# Antibody Fv design against a cyanovirin-N domain-containing protein

The target was a cyanovirin-N domain-containing protein from Hypocreomycetidae.

Target sequence: MHFTSITAVVLATLATGTQAWQVTAYNNVGNCKANRQSTYRIISGAGNNEACINFSGGNANTKCTEYLNGGTSNRGCNGGFDVRSMIQEAGNCIVYDSPNCGGRYQDSNGPTNRACASLERYKWGNIKSFKCRGCKNRTPYYEV

Starting Fv, with each chain numbered sequentially: VH: EVQLVESGGGLVQPGGSLRLSCAASGFTIESSTIHWVRQAPGKGLEWVGLIFPSVGGAIYDPKFQDRATISADNSKNTAYLQMNSLRAEDTAVYYCARDLRHFLAYWGQGTLVTVSS VL: DIQMTQSPSSLSASVGDRVTITCRASRDIDDWLNWYQQKPGKAPKVLIYYADDLEEGVPSRFSGSGSGTDYTLTISSLQPEDFATYYCLQSYDTPLTFGQGTKVEIK

Structure prediction before any mutation:
Amino acid sequence: MHFTSITAVVLATLATGTQAWQVTAYNNVGNCKANRQSTYRIISGAGNNEACINFSGGNANTKCTEYLNGGTSNRGCNGGFDVRSMIQEAGNCIVYDSPNCGGRYQDSNGPTNRACASLERYKWGNIKSFKCRGCKNRTPYYEV
Amino acid sequence: EVQLVESGGGLVQPGGSLRLSCAASGFTIESSTIHWVRQAPGKGLEWVGLIFPSVGGAIYDPKFQDRATISADNSKNTAYLQMNSLRAEDTAVYYCARDLRHFLAYWGQGTLVTVSS
Amino acid sequence: DIQMTQSPSSLSASVGDRVTITCRASRDIDDWLNWYQQKPGKAPKVLIYYADDLEEGVPSRFSGSGSGTDYTLTISSLQPEDFATYYCLQSYDTPLTFGQGTKVEIK
């Protein structure tokens, strides 16, 4: 009779964040404050989906919507997208200046869950990829 | 035209539950963020929480987290607020609002919930 | 949680007066500050977003200013239709938090 392993695995799973993550990425503003000319993408995934996400179109197991003209219309996310700033709406994220979570990186987390990652603030030429993990128990998960 | 209409308010006994609806038109909630805000009679505005209907993730003010559930049915273009274990201090007008570029740009008319014995 | 301290809680003023309402955040909110007007029996209506951007259709006598932790709503020449309660809201971090409100009464 062997009861020892399954309970520990379940408890370890529950100790990680399970809420979905969501970010907004902006093409034309460096401060995450969209204007009526902004194009922006809202990208989201399951809390345990910590895969690297590129801005080159389809990423498996994510949802993406592209908003036009400051949010007055929308379409599916097709092809590449130039990101000048992005904000995490939910979850904990790391942003990268190269595709496939390569190059320089910045942790955009902290007590301010909506901190704006910005080319100007980081003195980067690009934001090309990111990865996130979810918060647990419907409360934003903060790492300091 | 963007419009939000709350419904499901009324009289509720202490210890009971409420389930409010927020029917949206003029936009698709699945690609939006919907907030719930309440206001007790003669009092200020109080944020309850939000939902990202695309993934079903919700975030709550901690004071409601253990008794509130915010959900969405994208096929009906409707968000919901469920609250349990109601008390007299939960008497309020409940609003839903659409987040437009990180401010609450569009509000419904509100629905009154009265909790009394 | 970010605490928003709004002052005054109420004021009385005459038509034509300059009215100033302030909000102080418990930490830097990087201009993620919005102002709402609410008339009795009505839903709130956004006046200003991003601290100083005026929403379309809002009269130009309304303006916002401030940065960091300290923000101000100004009505340059109070009109009879400005009788209302005003709220600030920080949208920098969840939970989103309102100031307690300022009731503006016309003498």

All structures and binding effects described here were computed, and none was measured.

Design 1. Heavy R101Y, made with the starting Fv as the template, was predicted to be severely damaging. In the template, this CDR-H3 arginine lay against target A34 and G70 and hydrogen-bonded to the backbone of G70. The tyrosine variant could not be placed on the target with confidence, so its contacts were unknown. A rigid ring may have been a poor substitute for a flexible side chain that could reach a backbone carbonyl. The arginine was kept.

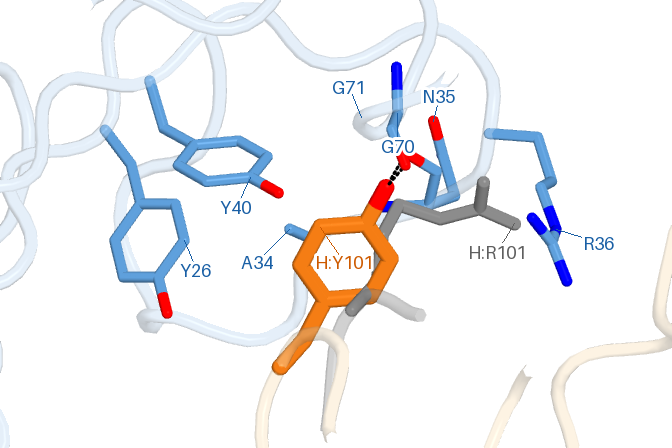
Heavy R101Y near target A34, Y40 and G70, with the old side chain in gray, the new one in orange and target residues in blue. In every panel, a dashed line is a polar contact in that particular model; some don't hold up in repeat predictions, and the text doesn't count them.

Design 2. With heavy R101V, predicted affinity fell. Valine still touched target A34, but the contact and hydrogen bond with G70 were gone. The Fv shifted on the target: light E55 gained a salt bridge with target R36, while heavy H102 lost its packing against target E89. Together with the tyrosine result, this suggested that position 101 needed both the reach and the hydrogen-bonding tip of arginine. The template was unchanged.

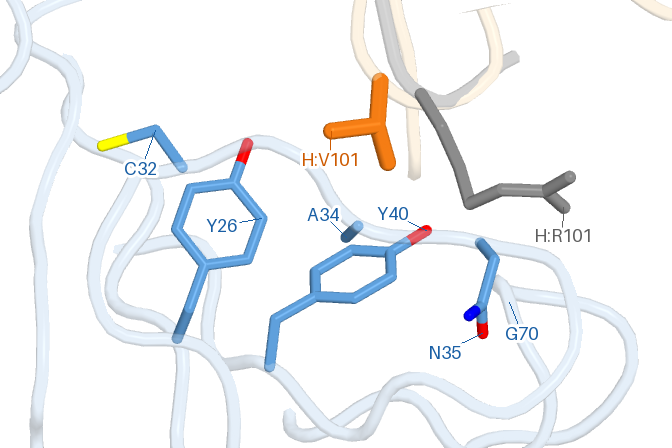
Heavy R101V, shown with target A34, N35, Y40 and G70.

Design 3. The pair heavy F52H and light Y50K was strongly disfavored by the calculation. Heavy F52 in CDR-H2 had rested against target Q22, E89 and A90. Light Y50 in CDR-L2 had lain along target K33 and hydrogen-bonded to the backbone of A34. No reliable pose emerged for the double mutant. Histidine offered a smaller, more polar ring, and lysine would have brought a positive charge near target K33. Either could have been responsible, and neither was carried forward.

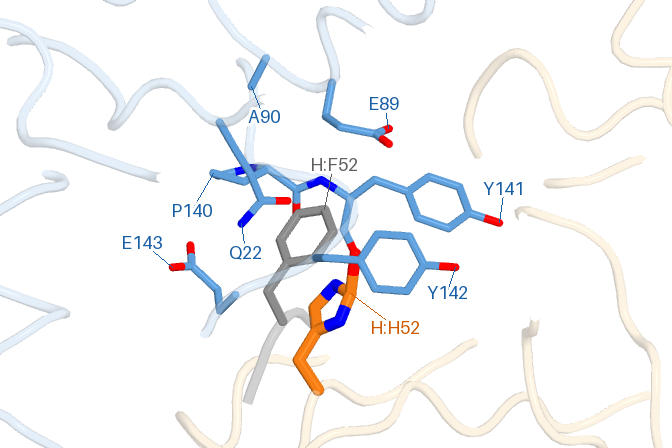
Heavy F52H beside target Q22, E89 and A90.

Design 4. Heavy V55D together with light W32F was predicted to destabilize the complex greatly. Heavy V55 in CDR-H2 had contacted target A20 and S44, and light W32 in CDR-L1 had covered target C32, K33 and I87. The model gave no trustworthy arrangement of the new complex. Aspartate may have been costly to bury beside A20, and phenylalanine may have covered too little of the surface that the indole had occupied. The two effects could not be separated, and both mutations were dropped.

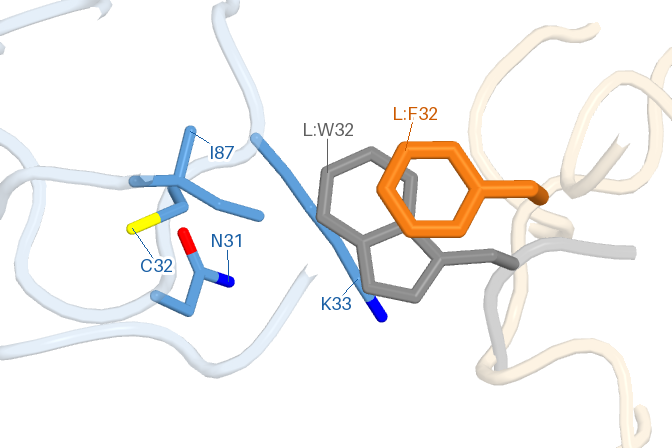
Light W32F with target N31, C32, K33 and I87.

Design 5. Combining heavy G56N with light P95R was predicted to be advantageous. Neither original residue had made a persistent contact with the target, and heavy N56 in CDR-H2 made none either. Light R95 in CDR-L3, however, reached target Y141 and Y142 near the C-terminus. Arginine can lie favorably against aromatic rings, which offered a plausible explanation. Both mutations could also have altered loop shape, since one removed a glycine and the other a proline, so neither could be credited alone. This design became the template.

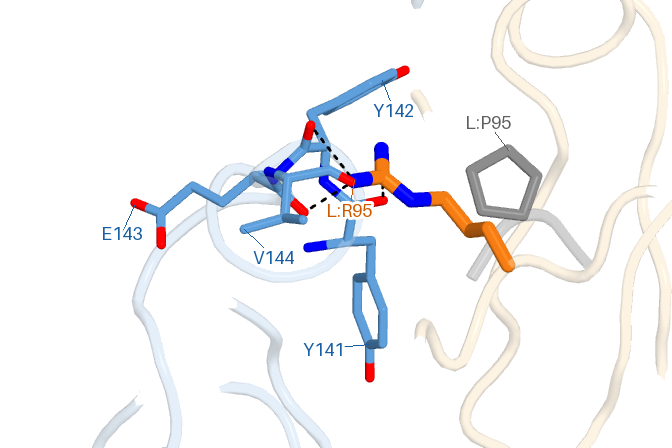
Light P95R and target residues Y141 through V144.

Design 6. Heavy G57A left predicted affinity essentially unchanged. The CDR-H2 glycine had no lasting contact with the target, and the added methyl group only grazed target A20. The position appeared to have room for a small side chain but little to gain from it. The template kept its glycine.

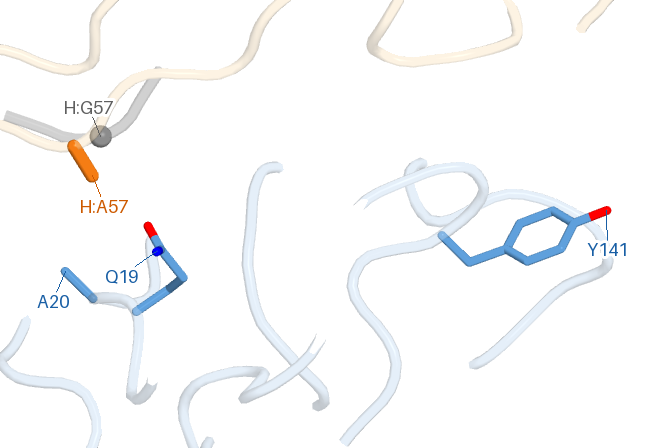
Heavy G57A near target Q19, A20 and Y141.

Design 7. Predicted affinity fell sharply with heavy E30I. The CDR-H1 glutamate had formed a salt bridge with target K63, whereas isoleucine merely brushed that lysine. The mutation thus gave up a charge pair and supplied almost no packing in return, the likely reason for the loss. Because it was made alone, it gave direct evidence of how much this position mattered to the prediction. E30 was retained.

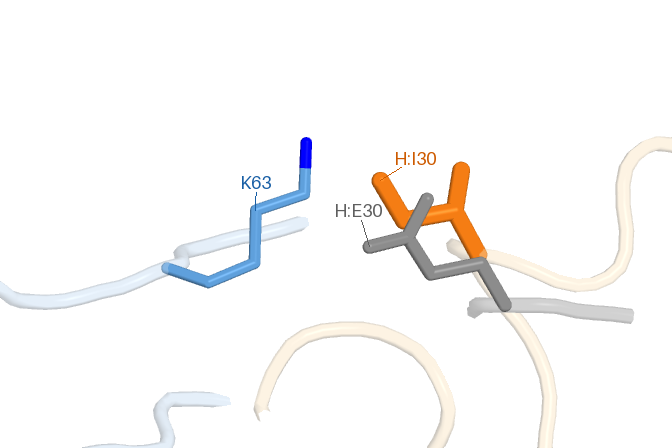
Heavy E30I opposite target K63.

Design 8. Heavy S31A with light R27V was predicted to be tolerated, with no clear gain or loss. Heavy S31 in CDR-H1 had touched target T65 and hydrogen-bonded to target Y67 through both its side chain and its backbone. Alanine kept the backbone bond and sat against both T65 and Y67. Light position 27 in CDR-L1 had no consistent target contact as either arginine or valine. The serine hydroxyl therefore seemed dispensable, although the paired mutation left some doubt. Neither change was adopted.

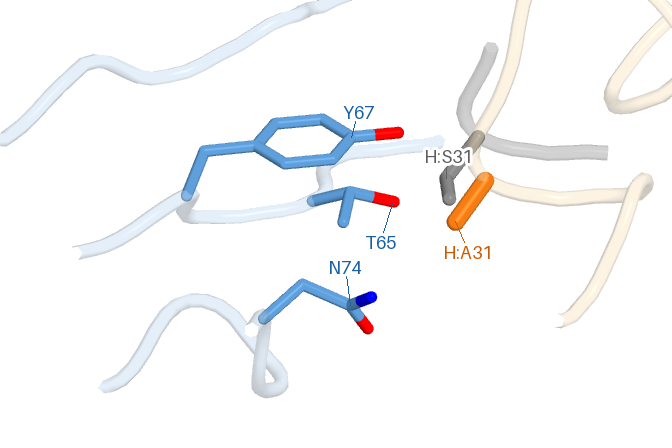
Heavy S31A alongside target T65, Y67 and N74.

Design 9. The calculation disfavored light D93Y. In the current template, this CDR-L3 aspartate made only glancing contact with target T112, N113 and R114. Tyrosine settled against T112 but no longer touched the other two. The contacts did not clearly explain the result, though the negative charge may have been useful near R114 even without a salt bridge. The aspartate stayed.

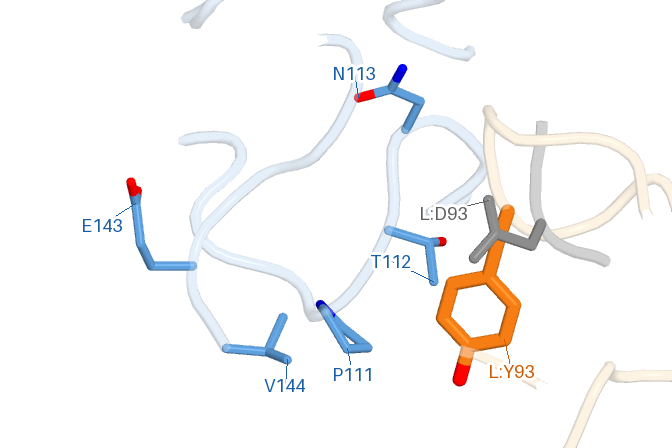
Light D93Y near target P111, T112 and N113.

Design 10. Heavy S31Y was predicted to be neutral. Tyrosine preserved the contact with target T65 and the backbone hydrogen bond to target Y67. The side-chain bond from serine disappeared, while neighboring heavy S32 gained a hydrogen bond to Y67. As with alanine, the hydroxyl of S31 appeared replaceable, and the large ring brought no evident benefit. The template remained the same.

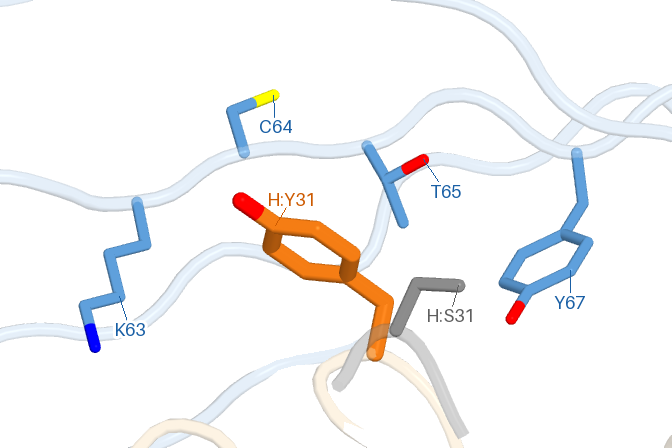
Heavy S31Y with target K63, C64, T65 and Y67.

Design 11. Heavy V55I was predicted to stabilize the complex. Valine had contacted target A20 and S44; isoleucine kept A20 and exchanged S44 for W21. The extra carbon probably let the side chain fit this largely nonpolar patch more closely while preserving the branched shape of valine. The mutation was added to heavy G56N and light P95R to form the new template.

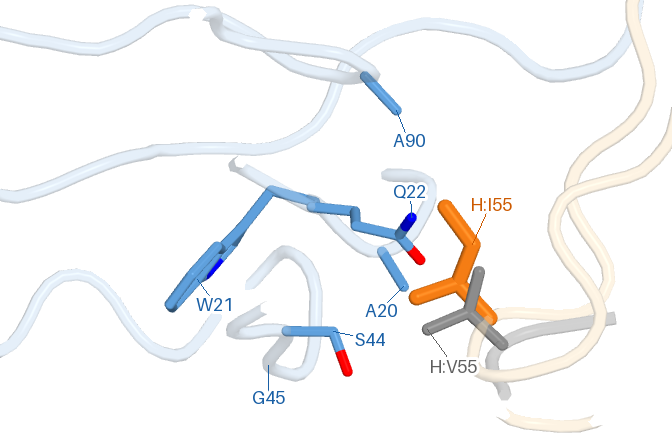
Heavy V55I among target A20, W21, Q22 and S44.

Design 12. Light E56D made no appreciable difference to predicted affinity. The CDR-L2 glutamate had formed a salt bridge with target R36, and the shorter aspartate maintained it while also lying against the arginine. Either acidic residue appeared able to serve here, perhaps because the long side chain of R36 could adjust. E56 remained in the template.

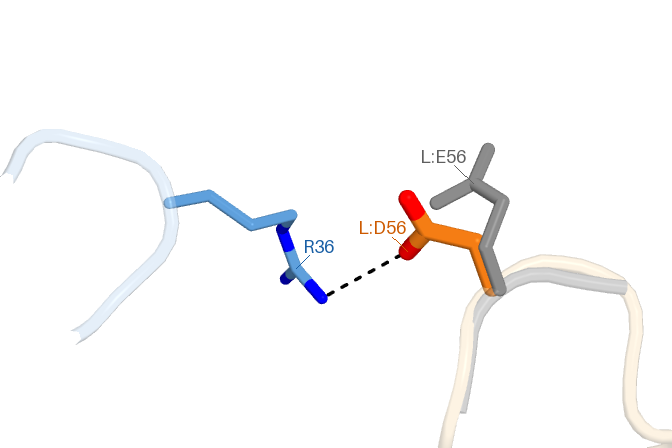
Light E56D facing target R36.

Design 13. Heavy I55F combined with heavy R101W was predicted to be highly damaging. F55 kept the contact with target A20 but lost W21. In this template, R101 had hydrogen-bonded to the backbones of target A34 and G70 and contacted Y40, despite sitting near the like charge of R36. W101 spread across target A34, N35, R36, Y40 and G70 but made neither hydrogen bond. The Fv also moved. Heavy D99 gained a salt bridge with target R114 and heavy H102 reached target I87, but heavy F52 pulled away from target Q22 and A90, and light D30 lost a salt bridge with target K33. Broader contact evidently did not compensate. The result agreed with the earlier substitutions at 101, although F55 may have shared the blame, and both mutations were discarded.

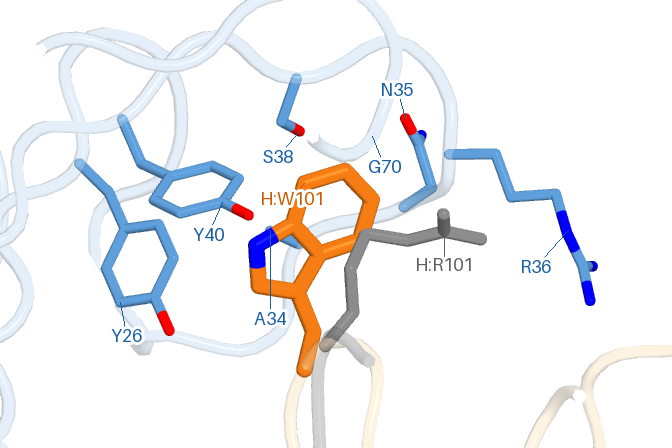
Heavy R101W with target A34, N35, R36, Y40 and G70.

Design 14. With heavy S31P, predicted affinity rose. Like serine in this template, proline lay against target T65 and Y67, but it formed neither of the hydrogen bonds to Y67. Elsewhere, light Y92 gained contact with target N113, while hydrogen bonds from heavy S54 to target Q22 and from light Y49 to target R36 were lost. These contacts did not by themselves account for the gain. Since alanine and tyrosine had both been about neutral, proline may have helped by holding CDR-H1 in a suitable shape. The mutation was kept.

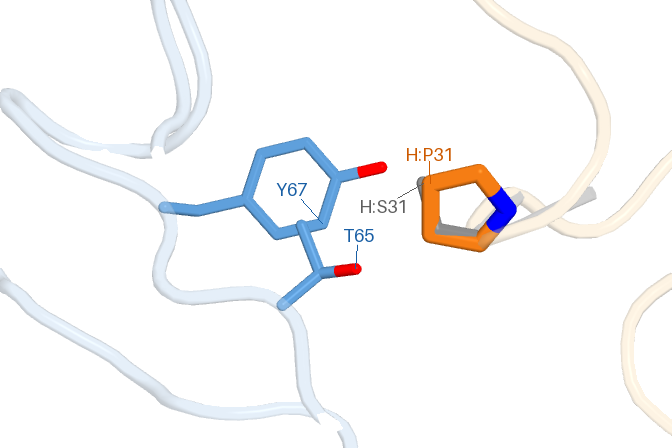
Heavy S31P against target T65 and Y67.

Design 14 was the best overall, carrying heavy S31P, V55I and G56N and light P95R. Its predicted affinity was far higher than that of the starting Fv, and its interface was modelled with confidence.

Final Fv: VH: EVQLVESGGGLVQPGGSLRLSCAASGFTIEPSTIHWVRQAPGKGLEWVGLIFPSINGAIYDPKFQDRATISADNSKNTAYLQMNSLRAEDTAVYYCARDLRHFLAYWGQGTLVTVSS VL: DIQMTQSPSSLSASVGDRVTITCRASRDIDDWLNWYQQKPGKAPKVLIYYADDLEEGVPSRFSGSGSGTDYTLTISSLQPEDFATYYCLQSYDTRLTFGQGTKVEIK

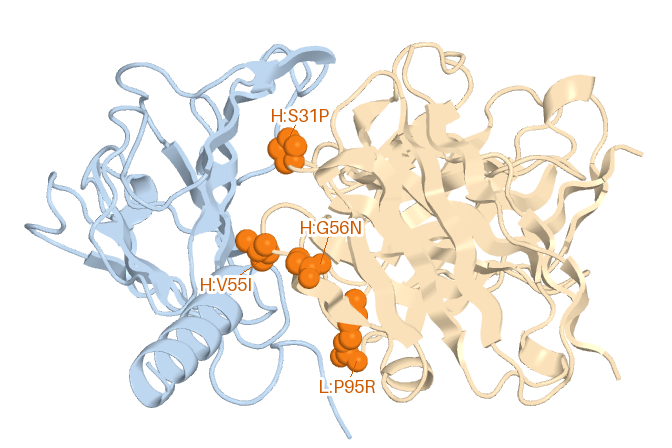
The final complex, with the target in pale blue, the Fv in pale orange and the side chains that differ from the start as orange spheres.

For this target, the predictions favored arginine at heavy 101, hydrogen-bonded to the backbones of target A34 and G70, and glutamate at heavy 30, paired with target K63. They preferred isoleucine at heavy 55 against target A20 and W21, and proline at heavy 31 against target T65 and Y67. Either acid suited light 56 opposite target R36. Heavy N56 and light R95 were favored as a pair, but the R95 contacts did not persist in the final model, where heavy framework Q65 touched target Y142.

Aromatic side chains carried much of the remaining interface: heavy F52 against target Q22, E89 and A90, light W32 against C32, K33 and I87, and light Y50 against K33 and A34. They were changed only in pairs, so their individual importance was uncertain. Heavy H102, hydrogen-bonded to target E89 and R114, and light D30, paired with target K33, were never varied.

The predictions argued against trading polar partners for nonpolar or aromatic surface at heavy 30, heavy 101 and light 93. Aspartate and phenylalanine at heavy 55 also warranted caution, as each appeared only in a strongly disfavored pair.